The target is a TIR domain-containing protein from Bradyrhizobium septentrionale.

Target sequence: MTGRAQNEDYVKSILKQRMKQSDAFGVVVGESTKYLHKFVRWEIELALELGLPMVISNLNNKAEMDPDRCPAILRDVCAIHVPFKKDAIKYVLENFPRALHTFSAEERAKGWRYYNRPEWYKSMGLYEFSNFRCH

Starting binder: DEEDKKSKKLVKFIKALRKFAKKKKIKDFDFGQLTVEDDDGDVTAVLGHYNKKYNKKAIKVLELMIDLLELDDEEFEEELENFDDDLEKIFN

Predicted complex (target, then binder):
Amino acid sequence: MTGRAQNEDYVKSILKQRMKQSDAFGVVVGESTKYLHKFVRWEIELALELGLPMVISNLNNKAEMDPDRCPAILRDVCAIHVPFKKDAIKYVLENFPRALHTFSAEERAKGWRYYNRPEWYKSMGLYEFSNFRCH
Amino acid sequence: DEEDKKSKKLVKFIKALRKFAKKKKIKDFDFGQLTVEDDDGDVTAVLGHYNKKYNKKAIKVLELMIDLLELDDEEFEEELENFDDDLEKIFN
Repeated sequence: MTGRAQNEDYVKSILKQRMKQSDAFGVVVGESTKYLHKFVRWEIELALELGLPMVISNLNNKAEMDPDRCPAILRDVCAIHVPFKKDAIKYVLENFPRALHTFSAEERAKGWRYYNRPEWYKSMGLYEFSNFRCH
Repeated sequence: DEEDKKSKKLVKFIKALRKFAKKKKIKDFDFGQLTVEDDDGDVTAVLGHYNKKYNKKAIKVLELMIDLLELDDEEFEEELENFDDDLEKIFN
């Protein structure tokens, strides 16, 4: 057994303890993000195991899940997708974890289409960043 | 293109942040655990997690990141030279 495997187990245990103390897990999705590096995939999988609120910010400023860039493991999870804008990221990090605090299993199963809809965006302070028009 | 420039800037930003965190022995800063995979400027980036203890600092670092990424290449390199000063203001 190599020291690499022992170091990975130690790193995982430290990351898990820190994630248990965390409010949210954030991912910046760029052009190459769907080709996850092993350690990036590993951190995402751990955050999903712990049920951390997932905030996904698109570098190309899309306000929805980007099927060309989003890693497969993040496409059908309880997450909100926001543009890479200062106020959008700030508002979602301040509000989304609190909103998810009491989520049921049924609510967590609804995926990004539920959380990116105009009603939810409005409740997060994000309506002005959506692709929808208010009339 | 413009997004490719942002991706390369993101890599440089995260490397500079990690260097600062190591220099200052900041071990519990959750935002600083971003993973950068590519030395050639292509990036798969993860912001990591946000600990309640460091939420205000993590948001300030994110704001700085976005502000710097919006700069043109020359302005970005100039601001990156002052990066430690900017981070000192955030971490005190």

All structures and binding effects described here, however plausible, come from computation and have not been measured.

## Mutant 1: L10E/V43S

Binder L10, in helix 1, grazes target V28, and binder V43, in strand 2, grazes target S32. The pair is predicted to destabilize the complex severely, and the starting binder remains the parent. No reliable pose emerges. A charge near nonpolar surface may be costly, but the two effects cannot be separated.

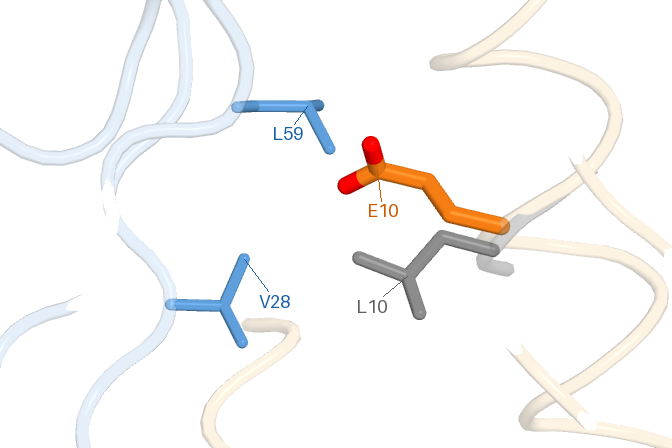
L10E, overlaid on the parent's pose near V28 and L59, with the old side chain gray, the new one orange and target residues blue. Throughout, dashed lines are the polar contacts of just the one model drawn; the text goes by what most predictions agree on, which may be fewer bonds.

## Mutant 2: S7G/V43I

S7 in helix 1 brushes target L59, and V43 brushes target S32. Predicted binding is essentially unchanged, and the parent stays. G7 has no steady contact and I43 only skims target T33 and L59, suggesting that both positions are peripheral.

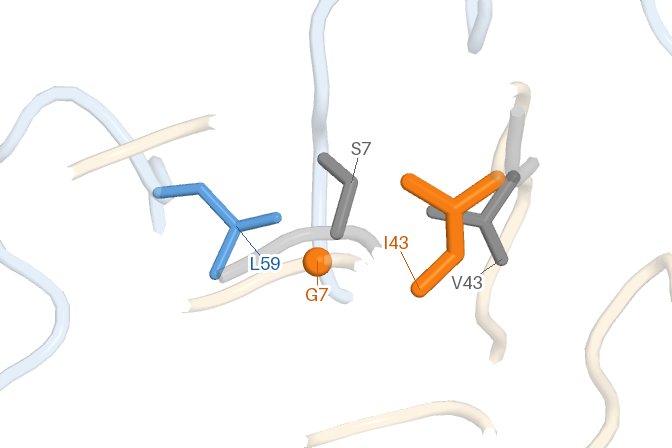
V43I and S7G beside target L59.

## Mutant 3: K27R/Q33W/V43H

Loop residue K27 has no steady partner, Q33 in strand 1 lightly touches target L15 and E43, and V43 grazes target S32. The predictions rate this mutant level with the parent, which is kept. None of the new side chains settles against the target, so the added bulk apparently goes unused.

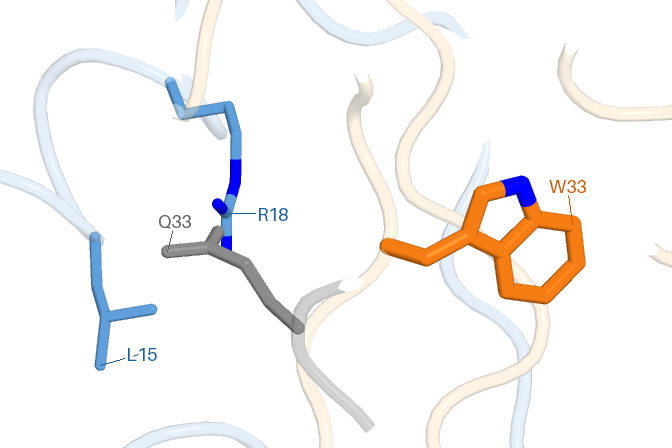
Q33W near target L15 and R18.

## Mutant 4: V46T/N51D

V46 in strand 2 packs against target F25 and V40, and loop residue N51 against target Q21. Predicted binding holds steady, so neither substitution is adopted. T46, similar in shape to valine, keeps target F25 and hydrogen-bonds to target E43, while D51 loosens from target Q21. Gains and losses may cancel.

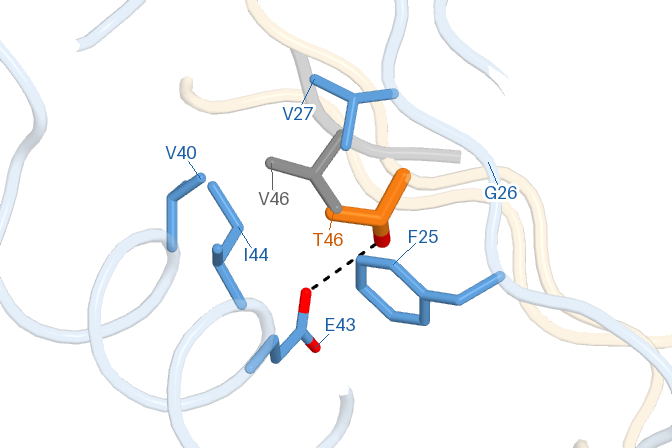
V46T among target F25, V40 and E43.

## Mutant 5: E3S/D30W

E3 in helix 1 rests on target L59 and N60 and forms a salt bridge with target R69; loop residue D30 skims target R18 and S22. There is little effect on predicted binding, and the parent stands. S3 hydrogen-bonds to target R69 and W30 lies against target R18, perhaps offsetting the lost ion pair.

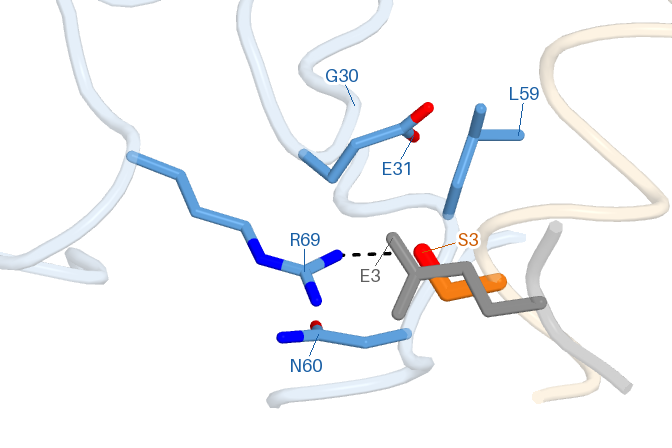
E3S near target L59, N60 and R69.

## Mutant 6: E63Q/L69T

In helix 2, E63 packs against target K86 and forms a salt bridge with target K90, while L69 lies on target F84. This pair is predicted to stabilize the complex and becomes the parent.

Q63 packs against both lysines and hydrogen-bonds to the backbone of target K86. Unlike a carboxylate, its amide can donate a hydrogen bond, which may outweigh an exposed salt bridge. T69 largely leaves target F84, while binder L10 gains contact with target F84 and L59, and binder I59 with target L93. Either substitution could account for the gain.

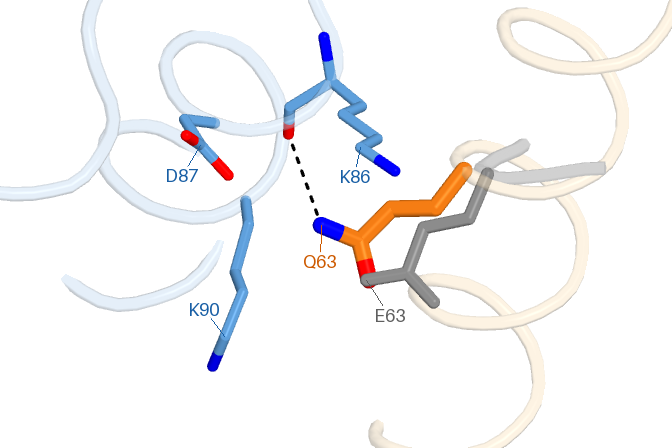
E63Q beside target K86 and K90.

## Mutant 7: V46T/H49M

Both sites are in strand 2: V46 contacts target F25, and H49 contacts target R18, M19 and F25. Predicted binding hardly moves, and the parent is retained. T46 stays on target F25, while M49 only brushes target S22 and A24. The histidine's packing seems dispensable here.

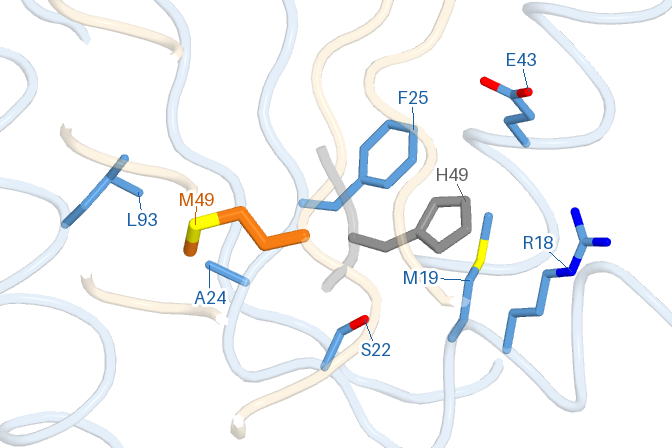
H49M near target R18, M19, S22, A24 and F25.

## Mutant 8: K6E/G41S/V46A

K6 in helix 1 packs on target L59 and F84, loop residue G41 has no steady contact, and V46 sits on target F25. Predicted binding is far weaker, and the mutant is dropped.

E6 barely reaches target L59, binder E3 and L10 lose contacts, and binder D4 approaches the like-charged target E31. A46 pairs with target V28, and S41 finds no partner. Extra negative charge may displace helix 1, though the other two substitutions could contribute.

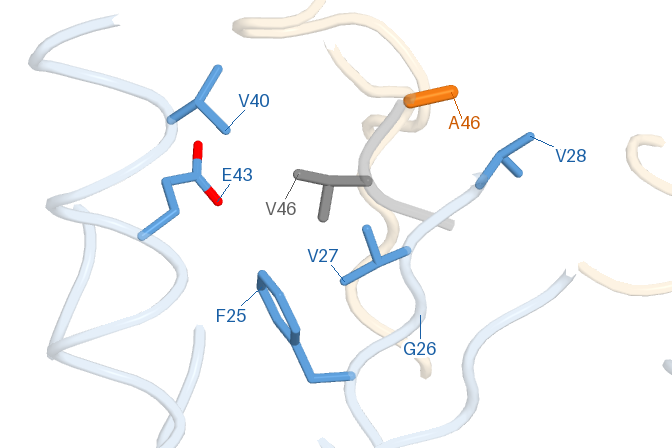
V46A beside target F25 through V28.

## Mutant 9: I66V/E70I

In helix 2, I66 packs against target F84, K85, K86 and I89, and E70 grazes target F84. The predicted effect is negligible, leaving the parent in place. The shorter V66 loses only target I89, and I70 remains marginal. A slightly smaller hydrophobic side chain seems adequate at 66.

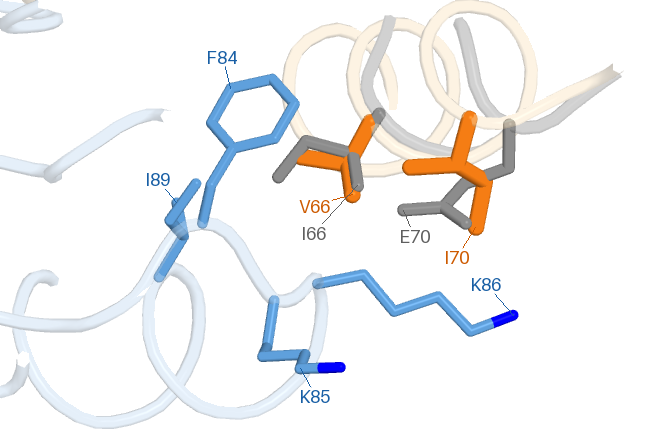
I66V and E70I facing target F84, K85, K86 and I89.

## Mutant 10: D42E/Q63N

D42 in strand 2 hydrogen-bonds to target S32; Q63 bonds to the target K86 backbone and packs on target K86 and K90. These substitutions are predicted to destabilize the complex and are not kept. E42 preserves its hydrogen bond but nears target E31, inviting repulsion. N63 retains only packing on target K86, probably because it is too short for the backbone bond. Either could explain the loss.

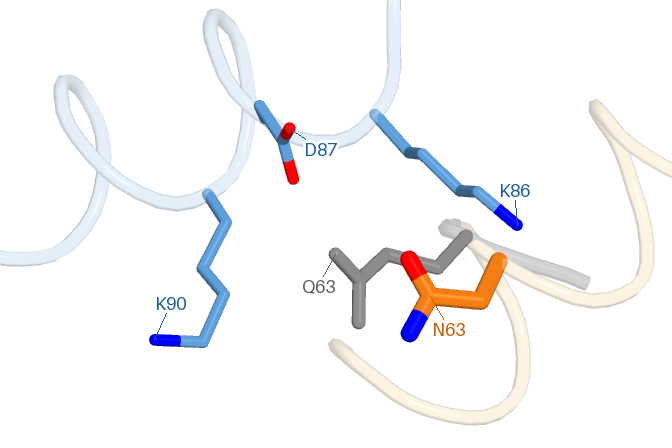
Q63N near target K86 and K90.

## Mutant 11: T44E/N55K

T44 in strand 2 packs on target T33 and V40, and N55 in helix 2 just touches target D23. Predicted binding is stronger, making this the new parent.

E44 lies against target H37 and hydrogen-bonds to its backbone. K55 forms a salt bridge with target D23, packs on target L93 and bonds to its backbone. Lysine's long stem and charged tip plausibly suit this mixed surface, although its share of the gain is not isolated.

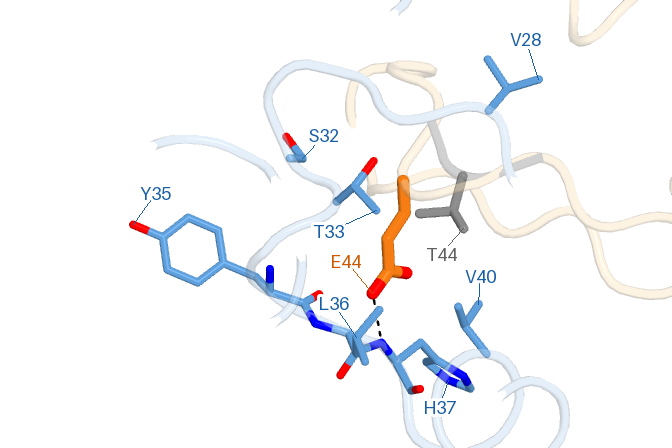
T44E near target T33, H37 and V40.

## Mutant 12: E3L/H49A/Q63E

E3 bonds to the target E31 backbone, packs on target L59 and pairs with target R69. H49 contacts target R18, M19 and F25, and Q63 holds its backbone bond to target K86. The mutant is set aside, as predicted binding is weaker.

L3 packs on target E31, L59 and N60 without polar bonds, and A49 makes only glancing contacts. E63 loses the backbone bond without regaining its salt bridge to target K90. Since other replacements at 3 and 49 are tolerated, position 63 is a reasonable but unproven suspect.

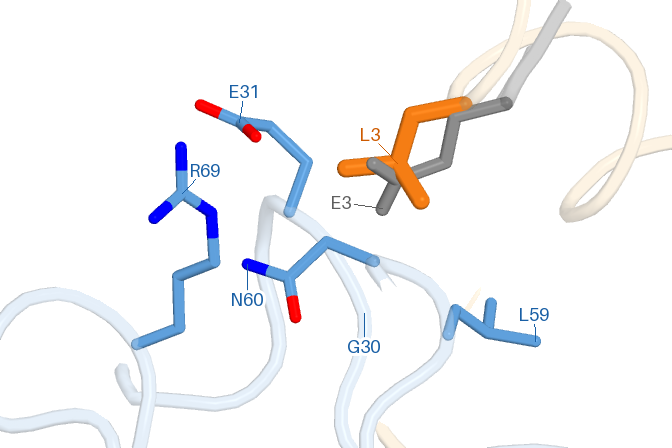
E3L among target E31, L59, N60 and R69.

## Mutant 13: K52L/D67S

Loop residue K52 packs on target Q21 and D23 and shares a backbone hydrogen bond with Q21; D67 in helix 2 forms a salt bridge with target K86. No appreciable change in binding is predicted, so the parent continues. L52 keeps the backbone bond and the target D23 contact. S67 gives up the salt bridge, which apparently contributes little.

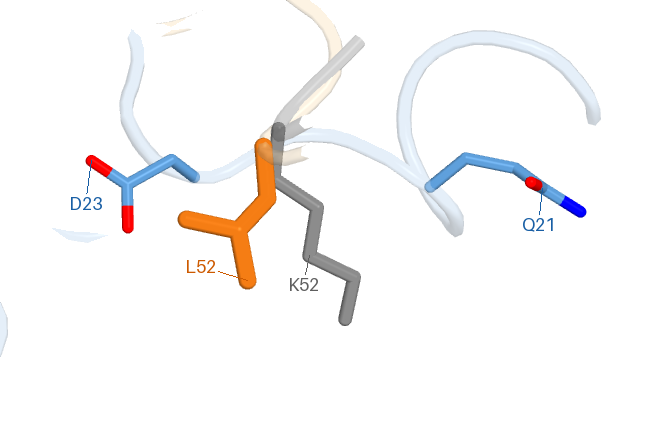
K52L beside target Q21 and D23.

## Mutant 14: K27S/V36K

K27 lacks a steady contact, while V36 in strand 1 packs on target H37 and V40. Mutant and parent are about equal in predicted binding, and the parent is kept. S27 skims target R18 and K36 skims target H37, suggesting that the valine's packing is not essential.

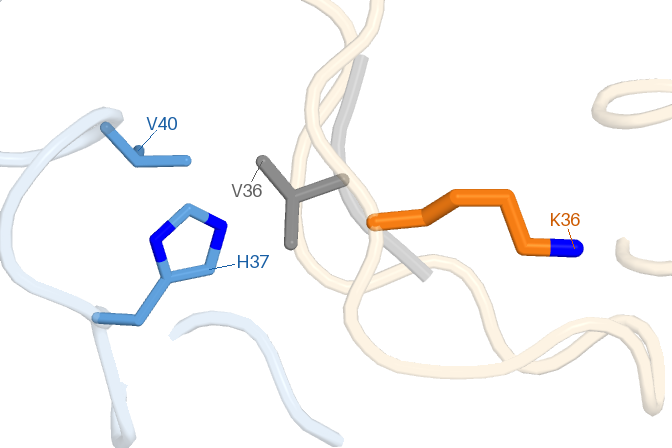
V36K near target H37 and V40.

## Mutant 15: E44K/L47T/K52R

E44 bonds to the target H37 backbone, L47 in strand 2 packs on target F25, V27, V40, E43 and I44, and K52 contacts target Q21 and D23. Together the substitutions are predicted to stabilize the complex, and all three pass into the parent.

K44 makes a backbone-to-backbone hydrogen bond with target T33. T47 keeps target F25 and V27 and hydrogen-bonds to target E43, so threonine may suit a site that is part nonpolar, part acidic. R52 adds bonds to the backbone of target K20 and S22, as arginine's multiple donors allow. The credit cannot be divided among them.

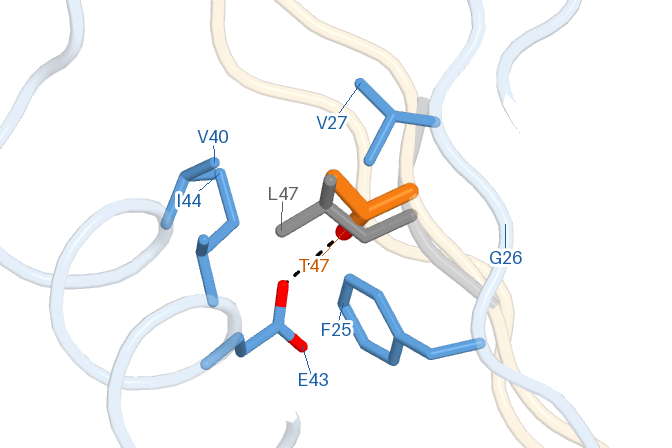
L47T among target F25, V27 and E43.

## Mutant 16: Q33N/V46I/Y50F

Q33 hydrogen-bonds to target R18, and V46 pairs with target V28. Y50 in strand 2 bonds to target S22 and D23 and packs on target D23, A24 and L93. Predicted binding stays much the same, and the mutant is not adopted. N33 loses its bond, I46 behaves like valine, and F50 keeps target A24 and L93 while making backbone bonds. The ring probably matters more than the hydroxyl.

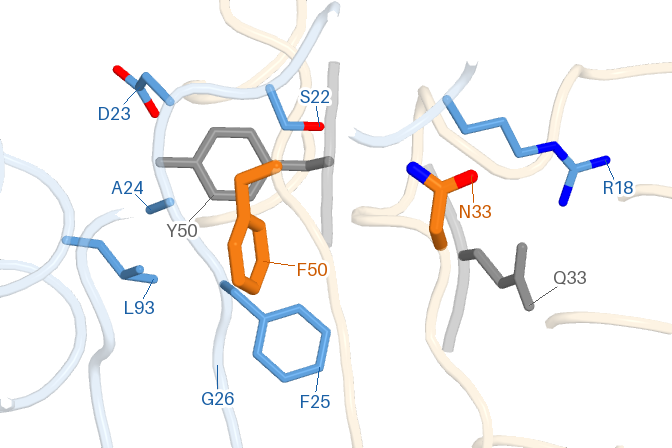
Y50F and Q33N near target R18, D23, A24 and L93.

## Mutant 17: I66M/E70W

I66 packs on target F84, K85, K86 and I89, and E70 forms a salt bridge with target K85. The pair is neutral for predicted binding and is left out. M66 keeps the same partners. W70 packs on target N61 and K85 and bonds to the target F84 backbone, perhaps making up for the salt bridge.

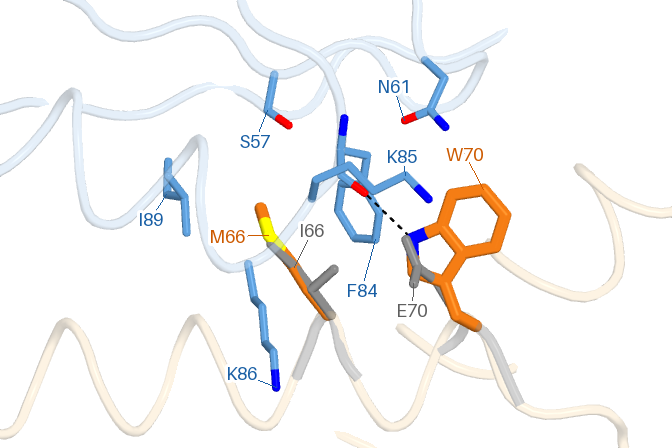
I66M and E70W near target N61, F84, K85, K86 and I89.

## The final design

Mutant 15 is the best overall, with a confidently modelled interface and far stronger predicted binding than the start. It carries T44K/L47T/K52R/N55K/E63Q/L69T.

Final binder: DEEDKKSKKLVKFIKALRKFAKKKKIKDFDFGQLTVEDDDGDVKAVTGHYNRKYKKKAIKVLQLMIDLTELDDEEFEEELENFDDDLEKIFN

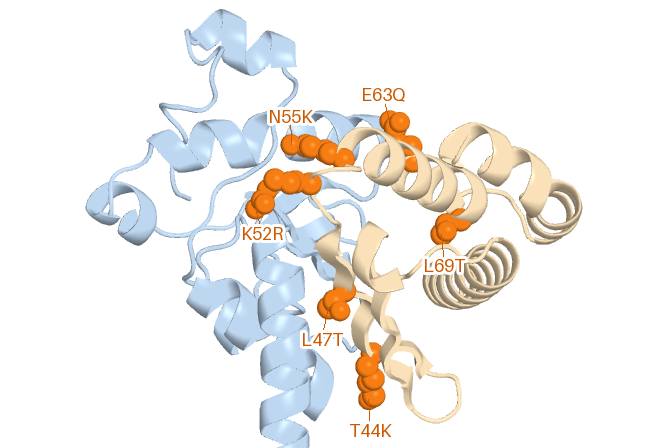
The final complex, target pale blue and binder pale orange, with side chains that differ from the start as orange spheres.

## What the target wants

The predictions favor a binder strand paired with the target's own, through backbone bonds from binder 44, 46 and 48 to target T33, V28 and G26. Valine or isoleucine serves at 46, threonine at 47 reaches target E43, and an aromatic ring at 50 covers target A24 and L93. Long, basic side chains at 52 and 55 suit the target loop from K20 to D23.

Along helix 2, the predictions favor glutamine at 63 for the target K86 backbone, with hydrophobic residues at 59 against target L93 and at 66 against target F84. Salt bridges from 67 and 70 look optional.

Features to avoid, each seen only alongside other substitutions, are glutamate at binder 6 or 10, acidic groups crowding target E31, and asparagine or glutamate at 63. Extra bulk at peripheral positions such as 43 brings no predicted benefit.